Scientist: The target is an MpsC domain-containing protein from Bacillota, possibly just one domain of it, and the binder is a nanobody that sits on a mostly helical site. Numbering runs sequentially along each chain rather than by an antibody scheme.

Target: MGDNLINAFSREKTKPKLSEQQRKKLQHEFKLHMEQYFKQKLGKGVDYTKVTICEDMLVIRGEGFLTEPEKFIAQTPSGRRTIRAARSHVALQHFQDNIRYFEEKLGAKVIHNIGGMEPDKDFWMNTLIFDRSFT

Starting nanobody: DVQLVESGGGLVQAGGSLGLSCAASGTIIGIALPGWYRQAPGKQREMVATSLSEDLSLYADSAKGRFTISRDNAKNTVYLQMNSLKPEDTAVYYCNYLVYNGGGISGDYWGQGTQVTVSS

Co-folded model of the target and the binder:
């Protein structure tokens, strides 16, 4: 009985918020992690990746992932729809592969995972929402 | 791993026709978008046609009405029927397969190309 009450109180403790220095360090570490992941999975790297930690969010966005054929295909509305559908099919795998890594590094659980892309601008973005705020 | 082998290029007189084919060897896992591209001397490579699905294809303006892309999924082969050929169609024609599987594009595969020459 008493042990359960002590454990319940312990589970109510919040983890410390990230210092500005810790936040910037993790953002850089996650950027490098994702760039390495994309190089290994795509064979072609990406031109730019940016990671932002703000409140309960981890925002990951990037540019320069389209191949030469996709740049031509993306010039039409039907081509853009096709690229979005095909890329969305595989993007689930990207973030599934990395959710545990982010959860372990941030000490929190992902509760929302949402993203999208603009093929004609060679741009993608994904947002992970966690069960606690970091800032 | 996927390898692409084009065939059907050659020399033809203006107004004539050629059929190109591209056989993909190996296992294609995932969604595949086959297409034809060409590069004329001194020019950048350009799309000619892409098959988005069995019922939907994209064509460059220069190819519309004259060229037809088709695919035979059972044979992992894509075709380009070229009619009413013009000297400006002279180029090396490349087959490309975009393959989407886990991790984004895993297979941006290109053939070695086949020369098409259209004499005036």
């Amino acid at each position: 009985m008493g042990d359960n009450l002590i454990n319940a109180f312990s589970r109510e403790k919040t983890k410390p918020k990230l210092s500005e220095q810790q936040r910037k360090k993790l953002q850089h570490e996650f950027k490098l992690h994702m760039e390495q992941y994309f190089k290994q999975k795509l064979g072609k790297g990406v031109d730019y990746t940016k990671v932002t930690i703000c409140e309960d969010m981890l925002v990951i966005r990037g540019e320069g992932f389209l191949t030469e054929p996709e740049k031509f295909i993306a010039q039409t509305p039907s081509g853009r729809r096709t690229i979005r559908a095909a890329r969305s099919h595989v993007a689930l795998q990207h973030f599934q592969d990395n959710i545990r890594y982010f959860e372990e590094k941030l000490g929190a659980k992902v509760i929302h995972n949402i993203g999208g892309m603009e093929p004609d601008k060679d741009f993608w973005m994904n947002t992970l929402i966690f069960d606690r705020s970091f800032t | 791993d996927v390898q692409l082998v084009e065939s059907g290029g050659g020399l033809v007189q203006a107004g004539g026709s050629l059929g190109l084919s591209c056989a993909a060897s190996g296992t294609i896992i995932g969604i595949a978008l086959p297409g034809w591209y060409r590069q004329a001397p001194g020019k950048q490579r350009e799309m000619v046609a892409t098959s988005l699905s069995e019922d939907l294809s994209l064509y460059a303006d220069s190819a519309k009405g004259r060229f037809t892309i088709s695919r035979d999924n059972a044979k992992n082969t894509v075709y380009l029927q070229m009619n009413s050929l013009k000297p400006e169609d002279t180029a090396v024609y490349y087959c490309n397969y975009l393959v989407y599987n886990g991790g984004g594009i895993s297979g941006d595969y290109w053939g070695q190309g086949t020369q098409v020459t259209v004499s005036s």

Colleague: Every structure and every verdict on binding here comes from computation, not measurement. In the starting model, the nanobody's framework covers target E68, P69 and F72, CDR2 meets I73, S78 and T82, and CDR3 reaches E70, A86, R87 and V90.

Scientist: Binder I105, in CDR3, rests against target R87. What does I105E do?

Colleague: The mutant underperforms the start by a wide margin in silico, with no reliable pose. Glutamate might seem a natural partner for arginine, but this spot probably favors nonpolar packing, and target E70 nearby could repel the charge.

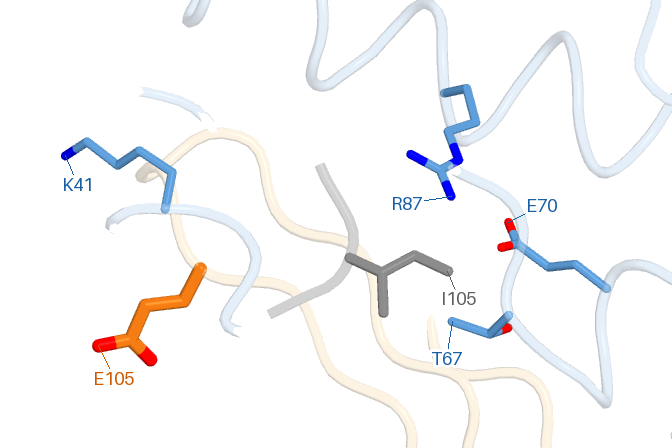
I105E overlaid on the earlier pose near target K41, E70 and R87, with the old side chain gray, the new one orange and target residues blue. Each close-up shows one of several predicted models, with close polar atoms joined by dashes; the text counts only contacts that most of the models share.

Scientist: And A32S, in CDR1, where the alanine makes no consistent contact?

Colleague: It outperforms the start in silico and becomes the running best. The serine has no consistent partner either, and binder I105 loses its packing on target R87, so the contacts don't explain the gain.

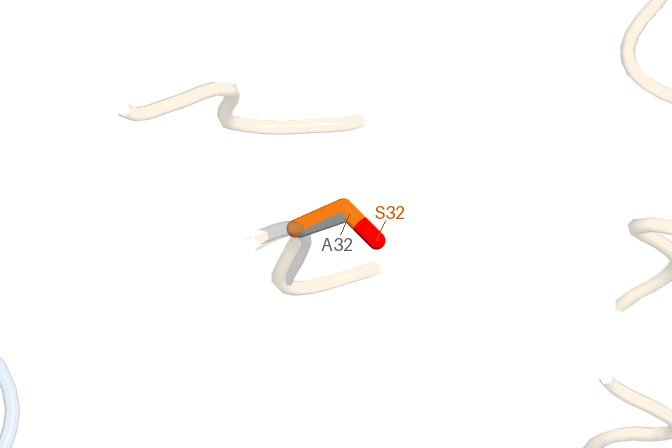
A32S, with no target residue close enough to draw.

Scientist: In CDR2, L58 lies against target I73 and T76. How does L58I fare?

Colleague: It ties with the running best in silico and is not kept. Isoleucine holds I73 but loses T76. CDR3 gains packing on target L42, R87 and V90 while giving some up on T67 and P69, and these shifts may cancel.

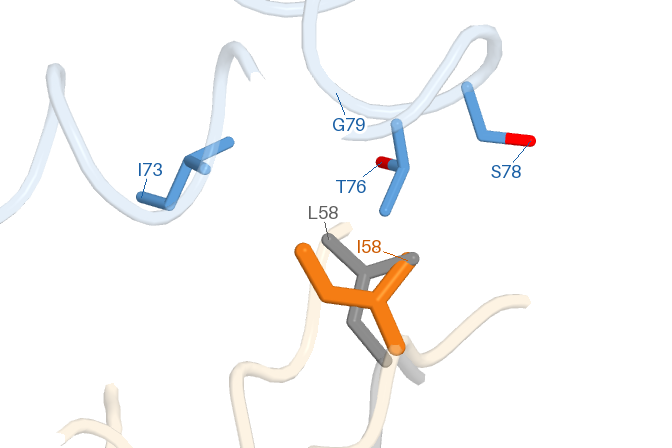
L58I near target I73 and T76.

Scientist: CDR3's S106 makes a backbone-to-backbone hydrogen bond with target K41. What about S106W?

Colleague: Again the prediction is about level, so serine stays. Tryptophan trades that bond for packing on target L42 and T67. Binder Y100 picks up target V90, and G102 forms a backbone hydrogen bond to target H89, but the extra contacts bring no net benefit.

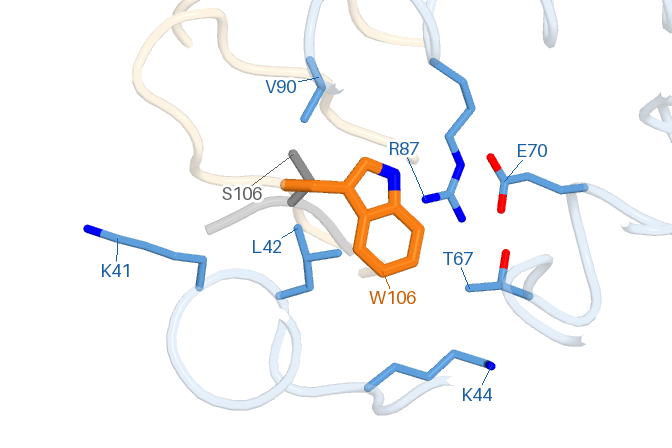
S106W near target K41, L42 and T67.

Scientist: Suppose I105V and S106K come together. I105 now only grazes target Q40 and K41, and S106 has its bond to K41.

Colleague: The pair outperforms the running best in silico, and both carry forward. Valine nestles against target L42, R87 and V90, while lysine finds no lasting partner. Binder Y100 gains target V90, G103's backbone hydrogen-bonds to target H94, and D108 leaves target T67. A compact nonpolar side chain may seat the loop better, but neither substitution appears alone, so neither can take the credit.

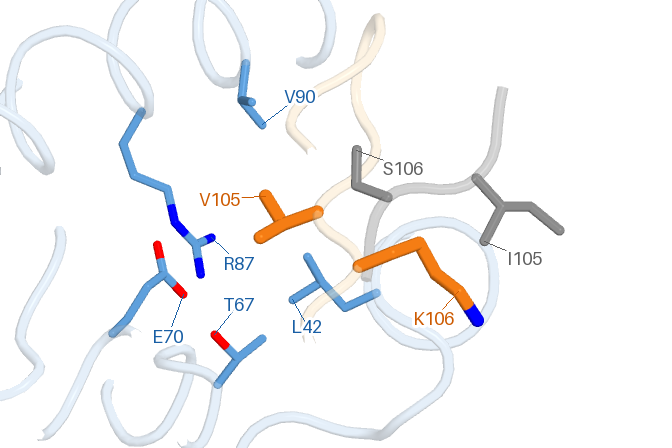
I105V and S106K, with the old binder overlaid on the new pose, near target L42, R87 and V90.

Scientist: L98, also in CDR3, packs against target P69 and E70. What happens with L98G?

Colleague: It underperforms heavily in silico, and no dependable pose emerges. Removing the side chain probably leaves a hollow over the proline ring and loosens the loop.

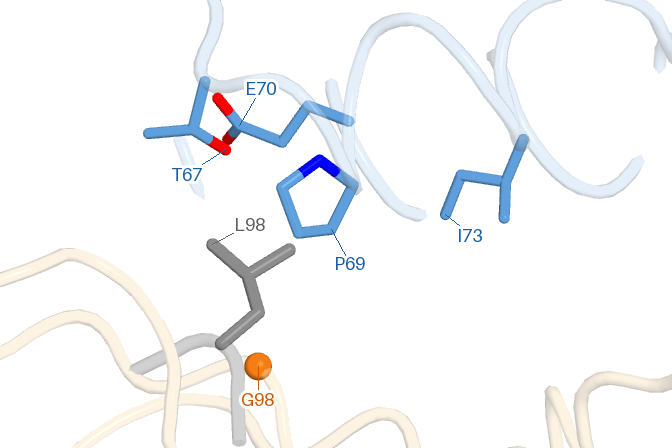
L98G near target P69 and E70.

Scientist: CDR1's L33 touches target T82. What about L33Y?

Colleague: In silico, it falls far below the running best. Tyrosine still touches T82, but binder L52 loses target S78. The larger ring may disturb the neighboring CDR2.

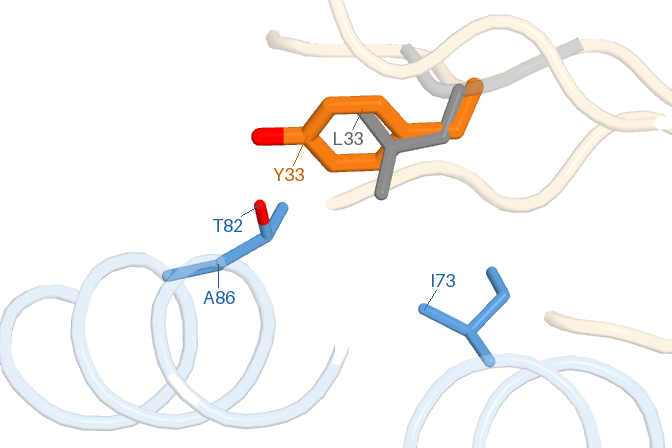
L33Y near target I73, T82 and A86.

Scientist: L52 itself sits in CDR2 against target S78 and T82. How does L52Y compare?

Colleague: This mutant underperforms badly in silico and has no trustworthy pose. Leucine lies close to the helix around target G79, where a rigid aromatic ring probably lacks room.

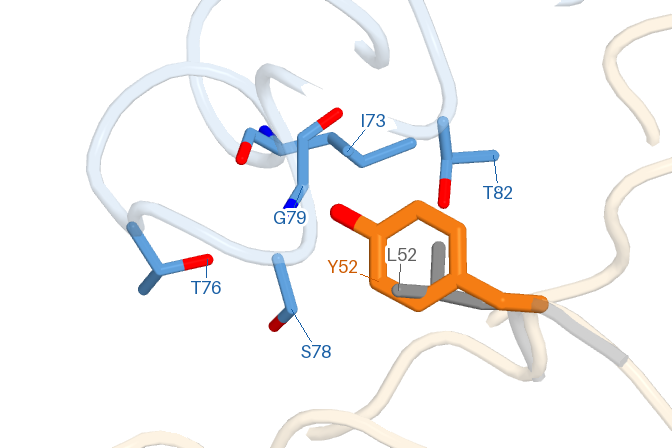
L52Y overlaid on the earlier pose near target S78, G79 and T82.

Scientist: Take N96W with G103Y, both in CDR3. N96 contacts target P69, and G103 has its backbone bond to target H94.

Colleague: Together they underperform sharply in silico. Tryptophan keeps P69, and tyrosine keeps the H94 bond while adding target K41 and Q93. Binder M47, T50 and L52 gain contacts too, but binder Y37 loses target P69 and F72, and L98 loses P69. The added bulk may unseat the framework, though the blame can't be assigned to either substitution.

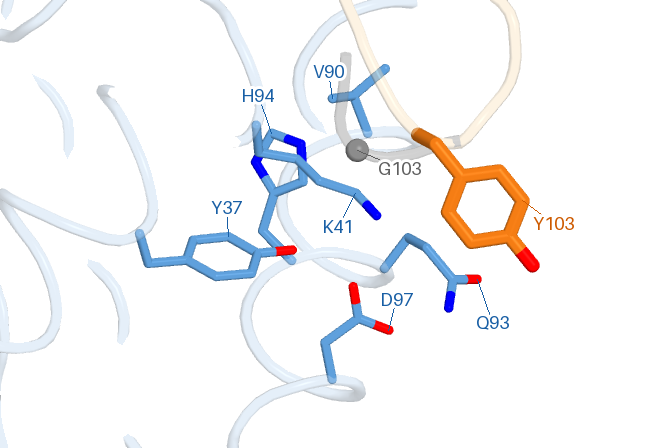
G103Y near target K41, Q93 and H94.

Scientist: What does L58I do in the present background, where L58 packs only against target I73?

Colleague: Here it outperforms the running best in silico and is adopted. Isoleucine reaches both I73 and T76. Since the same substitution was neutral earlier, its value seems to depend on the pose set by the rest of the binder.

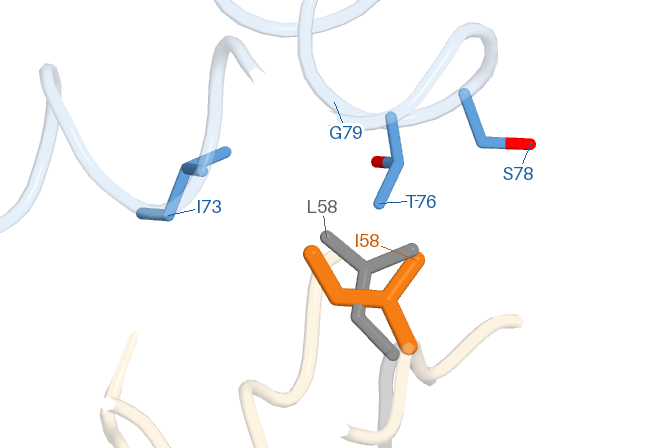
L58I beside target I73, T76 and S78.

Scientist: And L98W, replacing the leucine over target P69 and E70?

Colleague: The computed result is a steep drop, without a credible pose. Tryptophan is probably too large, and with glycine also faring poorly, the space appears to suit a medium side chain.

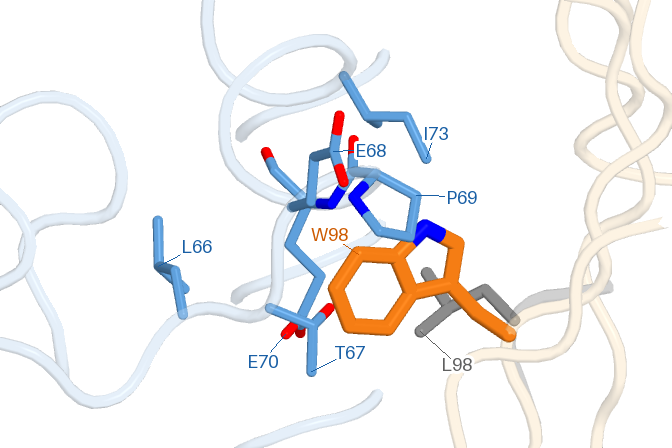
L98W overlaid on the earlier pose near target P69, E70 and I73.

Scientist: Binder I58 now spans target I73 and T76. What about I58F?

Colleague: It underperforms the running best in silico. Phenylalanine retains T76 but lets go of I73, which both leucine and isoleucine touch. A flat ring presumably fits that aliphatic neighbor less well.

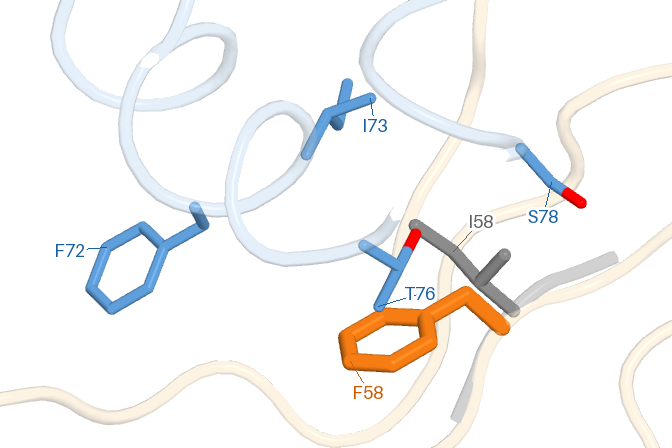
I58F near target F72, I73 and T76.

Scientist: With I58 in place, binder L33 only brushes target I73 and T82. How does L33Y do here?

Colleague: Once more, the mutant underperforms greatly in silico. Tyrosine packs against T82, but binder V105 loses a backbone hydrogen bond it has with target K41. In both backgrounds a contact disappears elsewhere, suggesting that the ring shifts the binder.

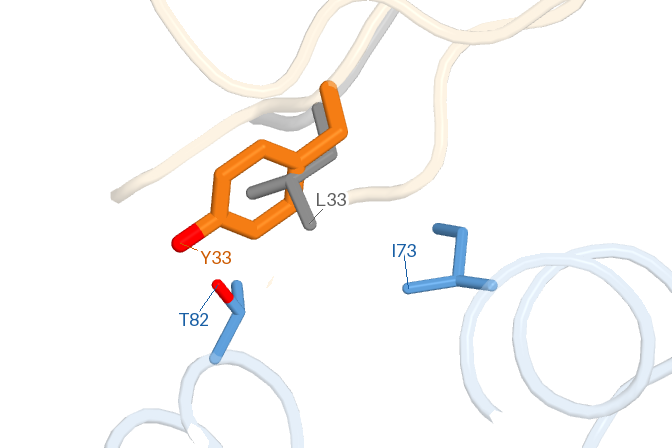
L33Y beside target I73 and T82.

Scientist: What if the leucine against target P69 and E70 turns polar, as in L98N?

Colleague: That underperforms severely in silico, leaving the pose unresolved. Asparagine is near leucine in size, so the position probably needs nonpolar character as well as fit.

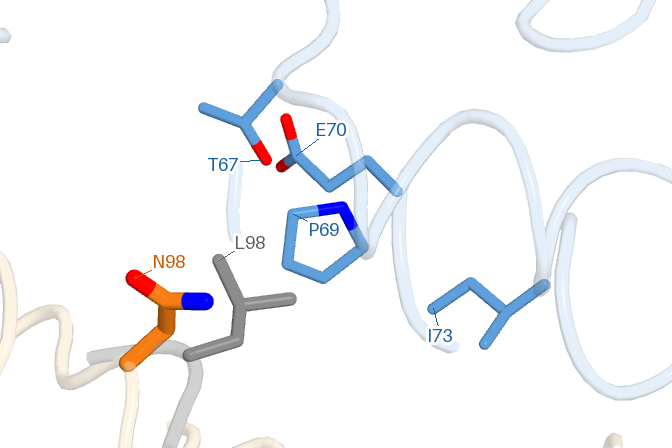
L98N near target P69 and E70.

Scientist: G102, in CDR3, skims target V90 and Q93. What does G102M do?

Colleague: The running best outperforms it in silico. Methionine only grazes target H89 and Q93. Binder L33 and W110 gain packing on target T82 and P69 respectively, but the backbone bonds from G103 to target H94 and from V105 to target K41 vanish. Glycine may permit the turn that positions both.

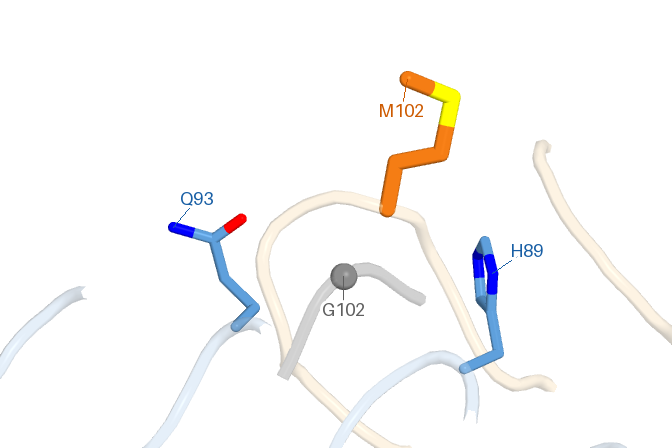
G102M near target H89 and Q93.

Scientist: Which design comes out best overall?

Colleague: The one carrying A32S, L58I, I105V and S106K. It far outperforms the start in silico, and its interface is predicted with confidence.

Final nanobody: DVQLVESGGGLVQAGGSLGLSCAASGTIIGISLPGWYRQAPGKQREMVATSLSEDLSIYADSAKGRFTISRDNAKNTVYLQMNSLKPEDTAVYYCNYLVYNGGGVKGDYWGQGTQVTVSS

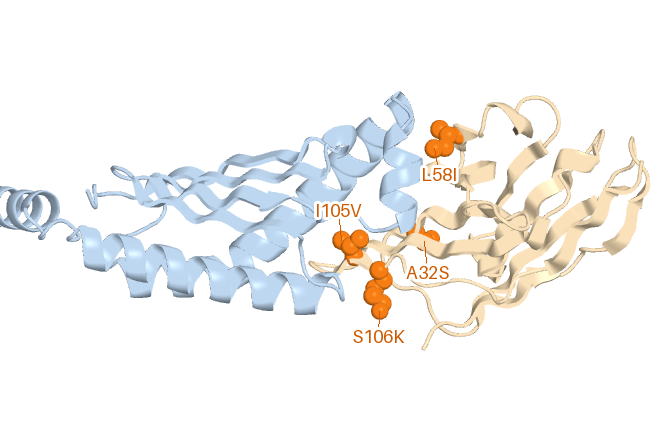
The whole final complex, with the target pale blue, the binder pale orange and side chains that differ from the start as orange spheres.

Scientist: So what does this target want from a binder?

Colleague: The predictions favor close-fitting aliphatic side chains: binder L98 on target P69 and E70, L52 on S78, G79 and T82, I58 on I73 and T76, and V105 on L42, R87 and V90. Binder Y100 hydrogen-bonds to target E70 and packs against A86, R87 and V90. In the framework, binder Y37 and M47 cover target F72, and R45 forms a salt bridge with target E68. Those four are never varied, so their importance is inferred from contacts alone.

The models also favor serine at binder position 32, for unclear reasons, and glycine at 102, with CDR3's backbone bonded to target H94 and K41. They disfavor aromatic rings at binder positions 33, 52 and 58, glutamate at 105, the N96W and G103Y pair, and a tiny, bulky or polar replacement for L98.